Interviewer: The target is a protein-tyrosine phosphatase from Tremellales, possibly a single domain of it: MGSKSTGPPLIITPNLFGTVEPAVYRSASPTAAQVPFLASLSLKTIISLTAEHPIKPLLQFVKASNVNFVHLGVSLWFPLTDWKPIRDEVVKAALEMILDTRNHPILLIDPFGIHQVGCVVGALRQMQGWNFASIRLEYRTFSGPTKYRYADEQYIELFDPDLINLPPFERLPQWFVPQYTAQSIEL

The starting minibinder has 67 residues: MTKEEQLEELLEEFVEELIEAGVSPEKAEKLAEDVKANGGLPSPKVKEFLYSNPKLREKQKRRRKRR

Co-folded model of the target and the binder:
């Protein structure tokens, strides 16, 4: 058994790529070498959470694959007037898109795949009723020991699920349990 | 600290929070082992447990109200 790999890797995943729920993915912004991986996800939507300018290979992929590139960090841009890591308006727009299956499959990105993505995903887990230790565990799994920010975790902990308007029931993802919402209200 | 050390600390907090919410220590440790084996992320089984446990949802609801 002495043979080496017969060729270079053809497809590499974006940094910190993960599945949030079926048809909902997260990652750092892909590099040129990582853009081809995106075809494997059959994406309908890419949500970019910051004002980072998308690289040309990503824009070419978006046009060629008829993907809806939703640049929330630009379209909902507002000068920072407080210390929040991400604006409520961006989180609200992202979550309302994630919770609507007409947008699936979705890839959620920011430059590093940690901070703004982590806040949106953590807020989703609040809506799903995860206990905070589980939510922080997920956030820090992606940030690692050196890159977590207390401001991100505070945003997530204080997030109010009532901010989010759900789509009609027939468009809710199967993994977002309507019984959870009804049970949460009854408690 | 290392990634492994961070995970262990986070899993201790995870177990403590579950026990405080009334989950038996044995069950809490089994759930933590599943999370550890799943790379620090709740598996589908752990996600179902979190959804199905009303004591956990009640505790999370109180945490949000104290903001």
């Amino acid at each position: 058994m002495g043979s080496k790999s017969t060729g270079p890797p053809l497809i590499i995943t974006p940094n910190l790529f993960g599945t949030v729920e079926p048809a909902v993915y997260r990652s750092a912004s892909p590099t040129a070498a990582q853009v081809p991986f995106l075809a494997s996800l059959s994406l309908k939507t890419i949500i970019s959470l910051t004002a980072e300018h998308p690289i040309k290979p990503l824009l070419q992929f978006v046009k060629a694959s008829n993907v809806n590139f939703v640049h929330l960090g630009v379209s909902l841009w507002f000068p920072l007037t407080d210390w929040k890591p991400i604006r409520d308006e961006v989180v609200k727009a992202a979550l309302e898109m994630i919770l609507d299956t007409r947008n699936h499959p979705i890839l959620l990105i920011d430059p590093f795949g940690i901070h703004q993505v982590g806040c949106v995903v953590g807020a989703l887990r609040q809506m799903q009723g995860w206990n905070f230790a589980s939510i922080r565990l997920e956030y820090r799994t992606f940030s690692g020991p050196t890159k977590y920010r207390y401001a991100d975790e505070q945003y997530i902990e204080l997030f109010d699920p009532d901010l989010i308007n759900l789509p009609p029931f027939e468009r809710l993802p199967q993994w977002f349990v309507p019984q959870y919402t009804a049970q949460s209200i009854e408690l | 600290m290392t990634k492994e050390e961070q995970l262990e600390e986070l899993l201790e907090e995870f177990v403590e929070e579950l026990i405080e919410a009334g989950v038996s220590p044995e069950k809490a440790e089994k759930l933590a082992e599943d999370v550890k084996a799943n790379g620090g992320l709740p598996s589908p089984k752990v996600k179902e447990f979190l959804y199905s446990n009303p004591k956990l949802r009640e505790k999370q609801k109180r945490r949000r109200k104290r903001r």

Where does it sit?

Designer: Its first two helices and the following loop cover the target's helical stretch from Phe132 to Phe142, surrounding target Leu137. Its third and fourth helices reach target Trp130, Glu21 and the region around Glu157. Every structure and outcome here is computed, with nothing measured in a lab.

Interviewer: The first design is p.Glu13Asn/p.Leu41Met/p.Arg67Gly. Binder Glu13 forms a salt bridge with target Arg136, Leu41 rests against target Glu138, Thr141 and Phe142, and Arg67 meets target Leu158. Gain, loss or no change?

Designer: A large predicted loss, with no reliable placement of the binder. Removing the charge pair may contribute, but the three edits can't be separated.

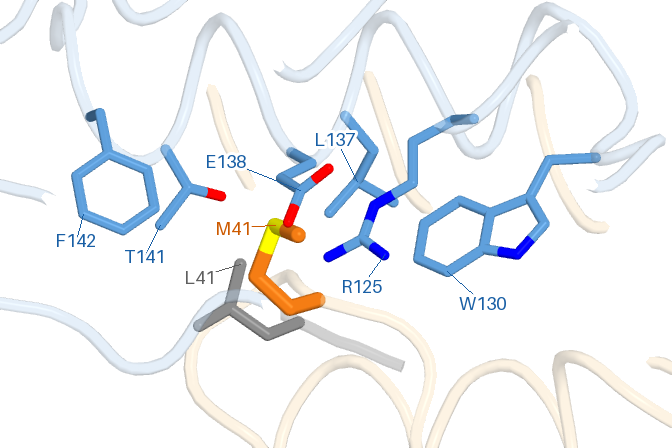
The p.Leu41Met edit is overlaid on the earlier pose near target Glu138, Thr141 and Phe142, with the old side chain gray, the new one orange and target residues blue. These views use one predicted model apiece and draw its polar contacts as dashes; a bond that most other predictions lack is treated as absent in the text.

Interviewer: In p.Glu13Asp/p.Leu18Ser/p.Pro42Val, Glu13 changes again, along with Leu18, which grazes target Asn131, and loop residue Pro42, which lies against target Trp130. Stronger or weaker?

Designer: Much weaker in the prediction, and the pose is uncertain. Aspartate keeps the charge with less reach, serine sheds hydrophobic bulk, and valine frees the loop's backbone. Any of these could matter.

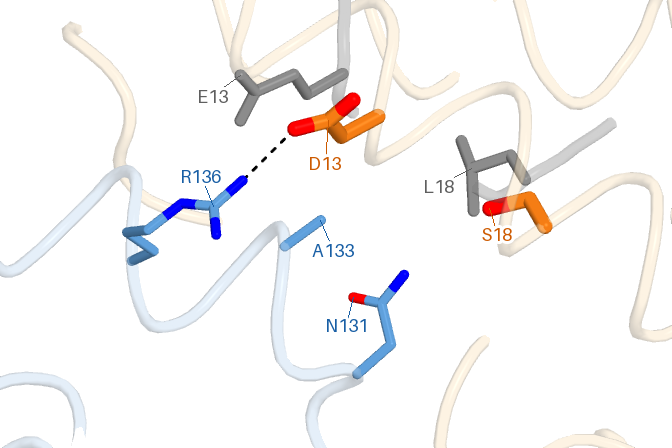
The p.Glu13Asp/p.Leu18Ser edits appear with target Asn131, Ala133 and Arg136.

Interviewer: Take p.Leu41Lys/p.Lys47Met/p.Arg64Lys. Leu41 sits by target Phe142. Lys47 pairs with target Glu21 and touches Trp130, close to the target's positive Arg125. Arg64 hydrogen-bonds to target Gln126 and touches Pro161. Tighter or looser?

Designer: Far looser, as modelled, with no dependable pose. Putting a charge in a packed position and removing a salt bridge are both plausible costs.

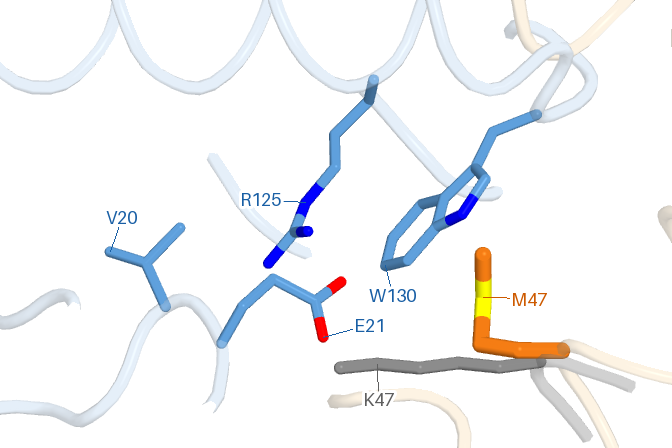
The p.Lys47Met edit is overlaid on the earlier pose beside target Glu21, Arg125 and Trp130.

Interviewer: Binder Gln6, in helix 1, touches target Arg140 and Pro145 and hydrogen-bonds to the backbone of target Gly144. Is binding impaired by p.Gln6Arg?

Designer: Yes, predicted binding is severely impaired. The new contacts are unresolved, but a longer, positive side chain might lose that bond and repel target Arg140.

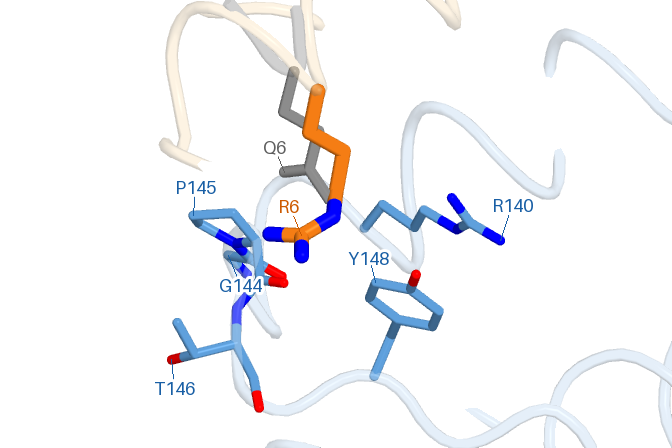
The p.Gln6Arg edit is overlaid on the earlier pose near target Arg140, Gly144 and Pro145.

Interviewer: Its neighbour Leu7 only brushes target Leu137. Frankly, is p.Leu7Trp bad news?

Designer: Yes, binding is expected to suffer, and no clear pose emerges. So light a contact explains little, though the bulky indole may crowd its surroundings.

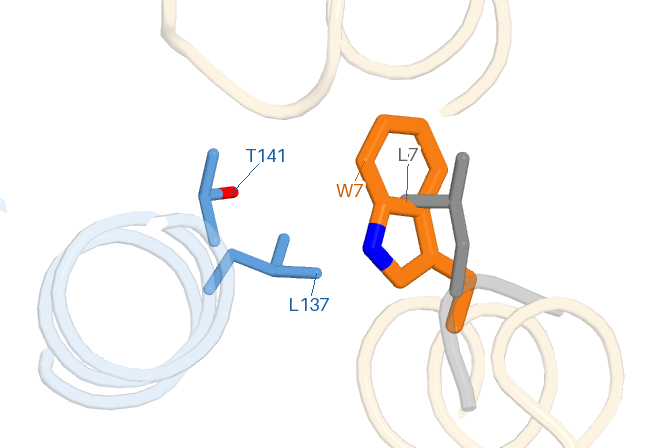
The p.Leu7Trp edit appears with target Leu137 and Thr141.

Interviewer: Met1, at the binder's tip, grazes target Pro145. Tell me if p.Met1Phe compromises binding.

Designer: No, predicted binding is about the same. Phenylalanine touches that proline just as lightly, probably too little to matter. The starting design remains the current lead.

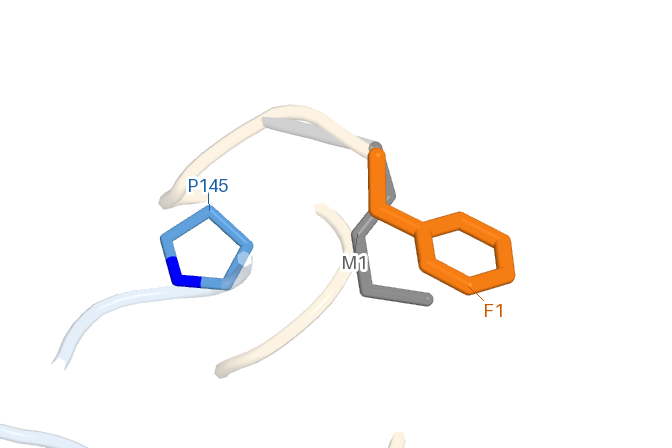
The p.Met1Phe edit appears beside target Pro145.

Interviewer: Consider p.Phe14Tyr/p.Gly39Leu/p.Glu58Tyr. Phe14 presses against target Ser134 and Leu137, loop residue Gly39 skims target Thr141, and Glu58 in helix 4 has no consistent target partner. Gain, loss or no change?

Designer: A large computed loss, without a trustworthy pose. A buried hydroxyl at 14 or a strained loop at 39 could be responsible, but neither is tested alone.

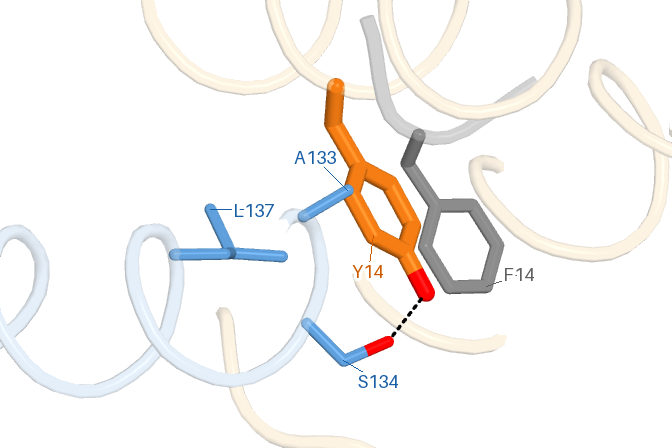
The p.Phe14Tyr edit appears with target Ala133, Ser134 and Leu137.

Interviewer: Now p.Gln6Trp/p.Gln60Trp/p.Arg67Trp. Gln6 bonds to target Gly144, and Arg67 touches target Leu158. Gln60, in helix 4, lies against target Asn131 and hydrogen-bonds to target Gln126 and the Phe132 backbone. Pick a word: stronger or weaker?

Designer: Weaker by far, the prediction says, with no settled placement. Large rings probably struggle to reproduce the glutamines' hydrogen bonds, though no single edit can be blamed.

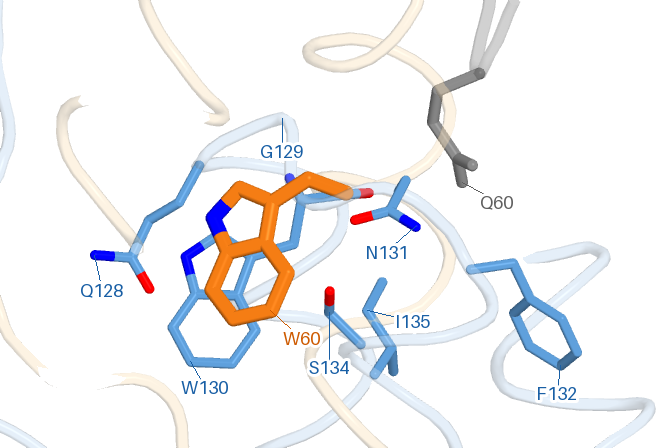
The p.Gln60Trp edit is overlaid on the earlier pose near target Trp130, Asn131 and Phe132.

Interviewer: Binder Leu10, in helix 1, nestles against target Leu137 and Arg140. Tighter or looser after p.Leu10Phe?

Designer: Predicted to be much looser, with no reliable contacts to read. Both residues are hydrophobic, so I infer that the rigid ring fits this space poorly.

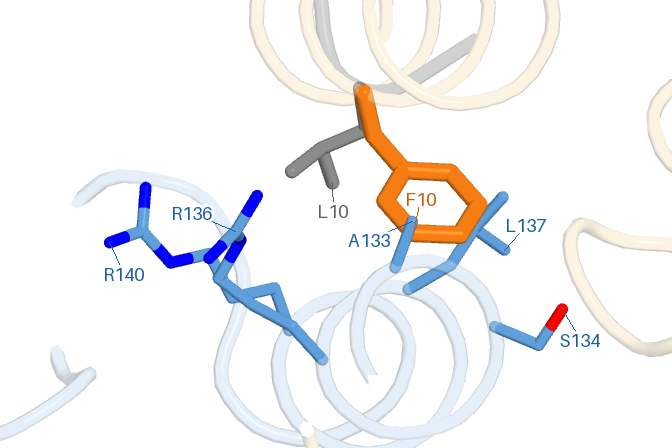
The p.Leu10Phe edit is overlaid on the earlier pose by target Arg136, Leu137 and Arg140.

Interviewer: Binder Val35 reaches target Leu137 from helix 2. Is binding impaired by p.Val35Ala?

Designer: Yes, modelled binding is impaired, and the pose becomes uncertain. Alanine may leave a gap in the hydrophobic cover over that leucine.

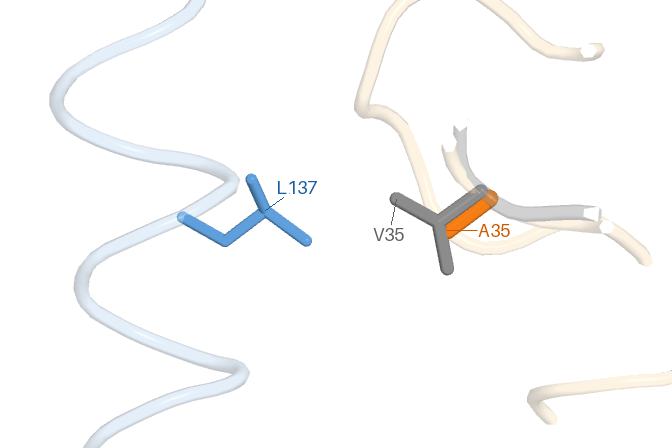
The p.Val35Ala edit appears beside target Leu137.

Interviewer: Binder Leu11 meets the same leucine from helix 1. Plainly, is p.Leu11Lys bad news?

Designer: Yes, predicted binding suffers badly. There is no convincing pose, but lysine's charge would probably be costly to bury in that nonpolar cluster.

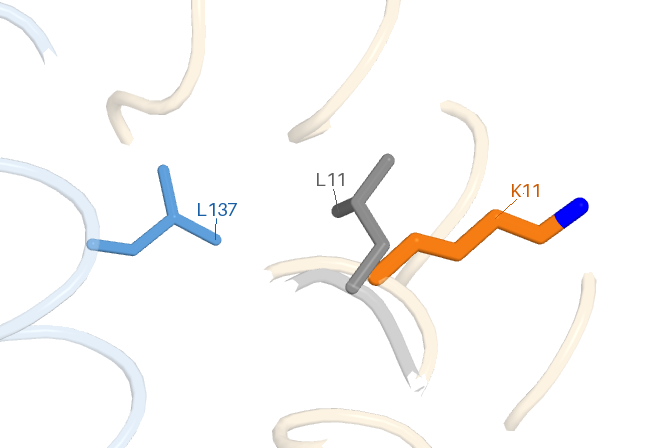
The p.Leu11Lys edit is overlaid on the earlier pose beside target Leu137.

Interviewer: Still on the starting design, Arg64 in helix 4 bonds to target Gln126 and leans on target Pro161. Tell me if p.Arg64Thr compromises binding.

Designer: It doesn't; it strengthens predicted binding, and this becomes the current lead. Threonine only skims target Gln126 and Glu157, so the contacts don't explain the gain.

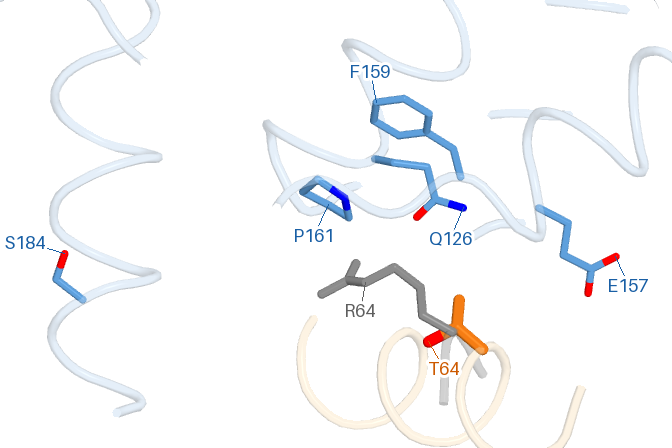
The p.Arg64Thr edit appears with target Gln126, Glu157 and Pro161.

Interviewer: In that lead, Tyr51 on helix 3 hydrogen-bonds to target Glu21 and Gln128 and touches target Trp130 and Gln179. Gain, loss or no change from p.Tyr51Arg?

Designer: A large predicted gain, making this the current lead. Arginine forms a salt bridge with target Glu21, bonds to the backbone of target Trp175, and still touches Gln128 and Gln179. Binder Lys47 loses its own bridge to Glu21. Arginine's ability to pair charges while donating another hydrogen bond probably outweighs that.

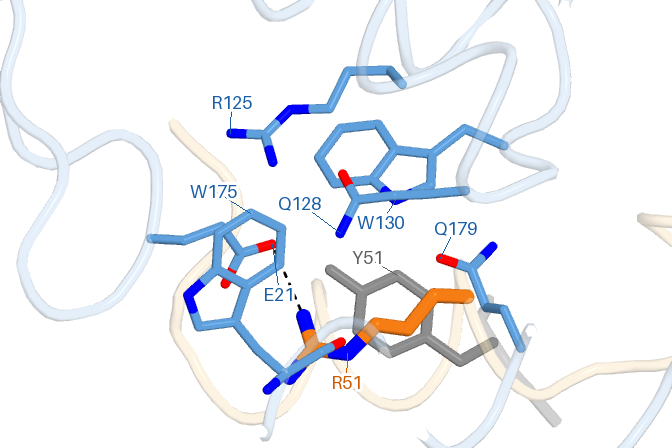
The p.Tyr51Arg edit appears with target Glu21, Gln128, Trp175 and Gln179.

Interviewer: Binder Leu18, in helix 1, scarcely reaches target Asn131. Which describes p.Leu18Tyr: stronger or weaker?

Designer: Much weaker, as computed. Tyrosine settles against Asn131, and binder Lys3 gains contact with target Pro145, but binder Glu17 and Gln60 both lose hydrogen bonds to the target's Phe132 backbone. The ring may push those polar partners out of position.

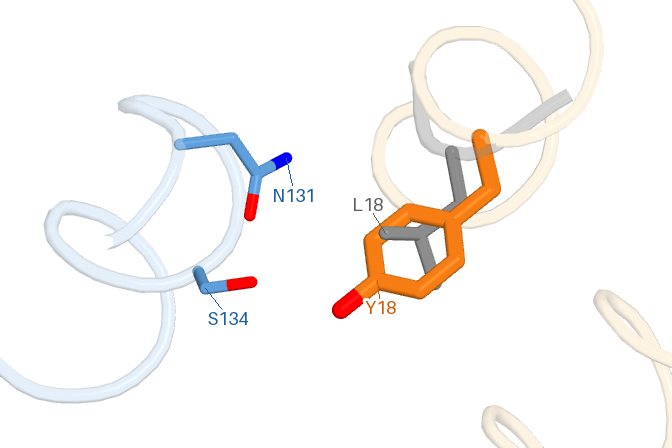
The p.Leu18Tyr edit appears with target Asn131 and Ser134.

Interviewer: Next is p.Val35Ile/p.Leu56Phe/p.Thr64Arg. Val35 touches target Leu137, Leu56 in helix 4 touches target Asn131, and Thr64 grazes target Gln126, Glu157 and Phe159. Tighter or looser?

Designer: Tighter in the prediction, so all three enter the current lead. Ile35 and Phe56 keep the same partners. The restored Arg64 now lies along target Leu158 to Pro161 and bonds to the Phe159 backbone. Binder Arg57 gains contact with target Gly129, and binder Gln60 with target Phe132. Fuller packing may help, and arginine's value may depend on its surroundings, but the credit can't be divided.

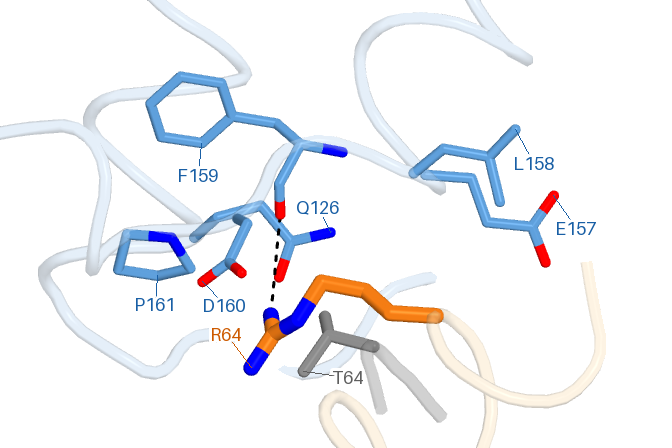
The p.Thr64Arg edit appears with target Leu158, Phe159, Asp160 and Pro161.

Interviewer: Binder Phe56 now rests on target Asn131. Is binding impaired by p.Phe56Val?

Designer: Yes, it's predicted to be impaired. Valine still touches Asn131, but binder Arg64 loses its packing against target Phe159 and Asp160. The larger residue may help position helix 4, though this doesn't show that phenylalanine beats the original leucine.

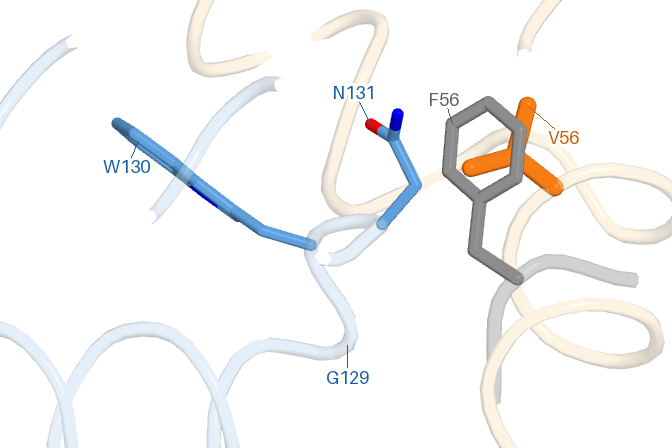
The p.Phe56Val edit appears with target Gly129, Trp130 and Asn131.

Interviewer: Consider p.Leu10Tyr/p.Glu17Ala/p.Arg57Tyr. Leu10 meets target Leu137 and Arg140, Glu17 bonds to target Asn131 and the backbone of Phe132 and Ala133, and Arg57 touches target Gly129 and Gln179. Honestly, bad news?

Designer: Yes, expected binding falls steeply, leaving no credible pose. A ring at 10 echoes the earlier phenylalanine, and alanine can't make glutamate's side-chain bonds, so both are suspects.

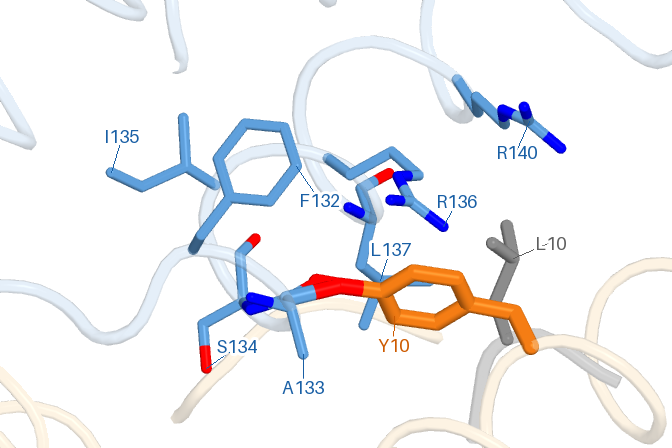
The p.Leu10Tyr edit appears with target Arg136, Leu137 and Arg140.

Interviewer: Binder Arg66, at the end of helix 4, has no lasting contact with the target. Tell me if p.Arg66Gln compromises binding.

Designer: No, modelled binding is essentially unchanged. Glutamine finds no steady partner either, which likely explains it, and the edit isn't kept.

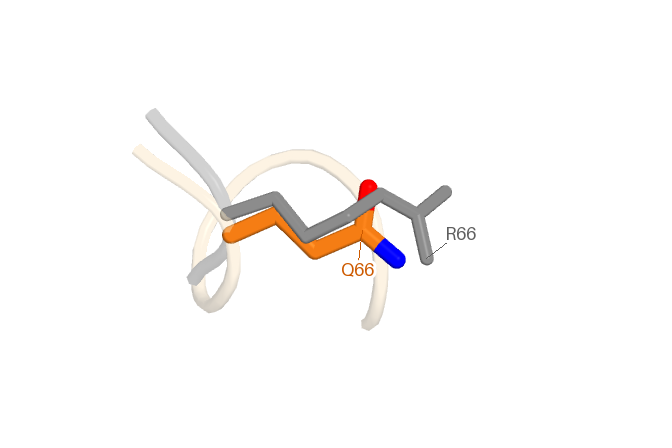
The p.Arg66Gln edit appears with no target residue near enough to draw.

Interviewer: Which design is best overall?

Designer: The current lead, p.Val35Ile/p.Tyr51Arg/p.Leu56Phe relative to the start, with position 64 back to arginine. It is predicted to bind far better than the starting design, through a confidently modelled interface.

Its sequence is: MTKEEQLEELLEEFVEELIEAGVSPEKAEKLAEDIKANGGLPSPKVKEFLRSNPKFREKQKRRRKRR

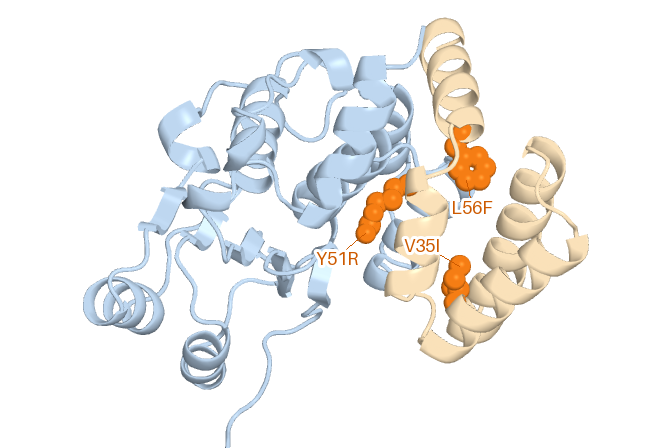
The whole final complex shows the target in pale blue and the binder in pale orange, with side chains that differ from the start as orange spheres.

Interviewer: What does this target want from a binder?

Designer: The predictions favor a closely fitted hydrophobic cluster around target Leu137, made of binder Leu10, Leu11, Phe14 and isoleucine or valine at 35. They disfavor a ring at 10, lysine at 11, alanine at 35, and bulky aromatics at 7 and 18.

The clearest predicted gain comes from arginine at 51, reaching target Glu21 and the Trp175 backbone. In helix 4, phenylalanine is favored over valine at 56, while the choice at 64 appears to depend on context.

The best model also uses binder Gln6, Glu17 and Gln60 to hydrogen-bond with target backbone, and pairs binder Glu13 and Arg63 with target Arg136 and Glu157. Binder Leu41 covers target Phe142, while Pro42, Lys47 and Leu50 surround target Trp130. Of those positions only Gln6 is tested alone, so the case for keeping the others is less certain. Overall, the predictions favor preserving these polar contacts and avoiding added bulk that displaces them.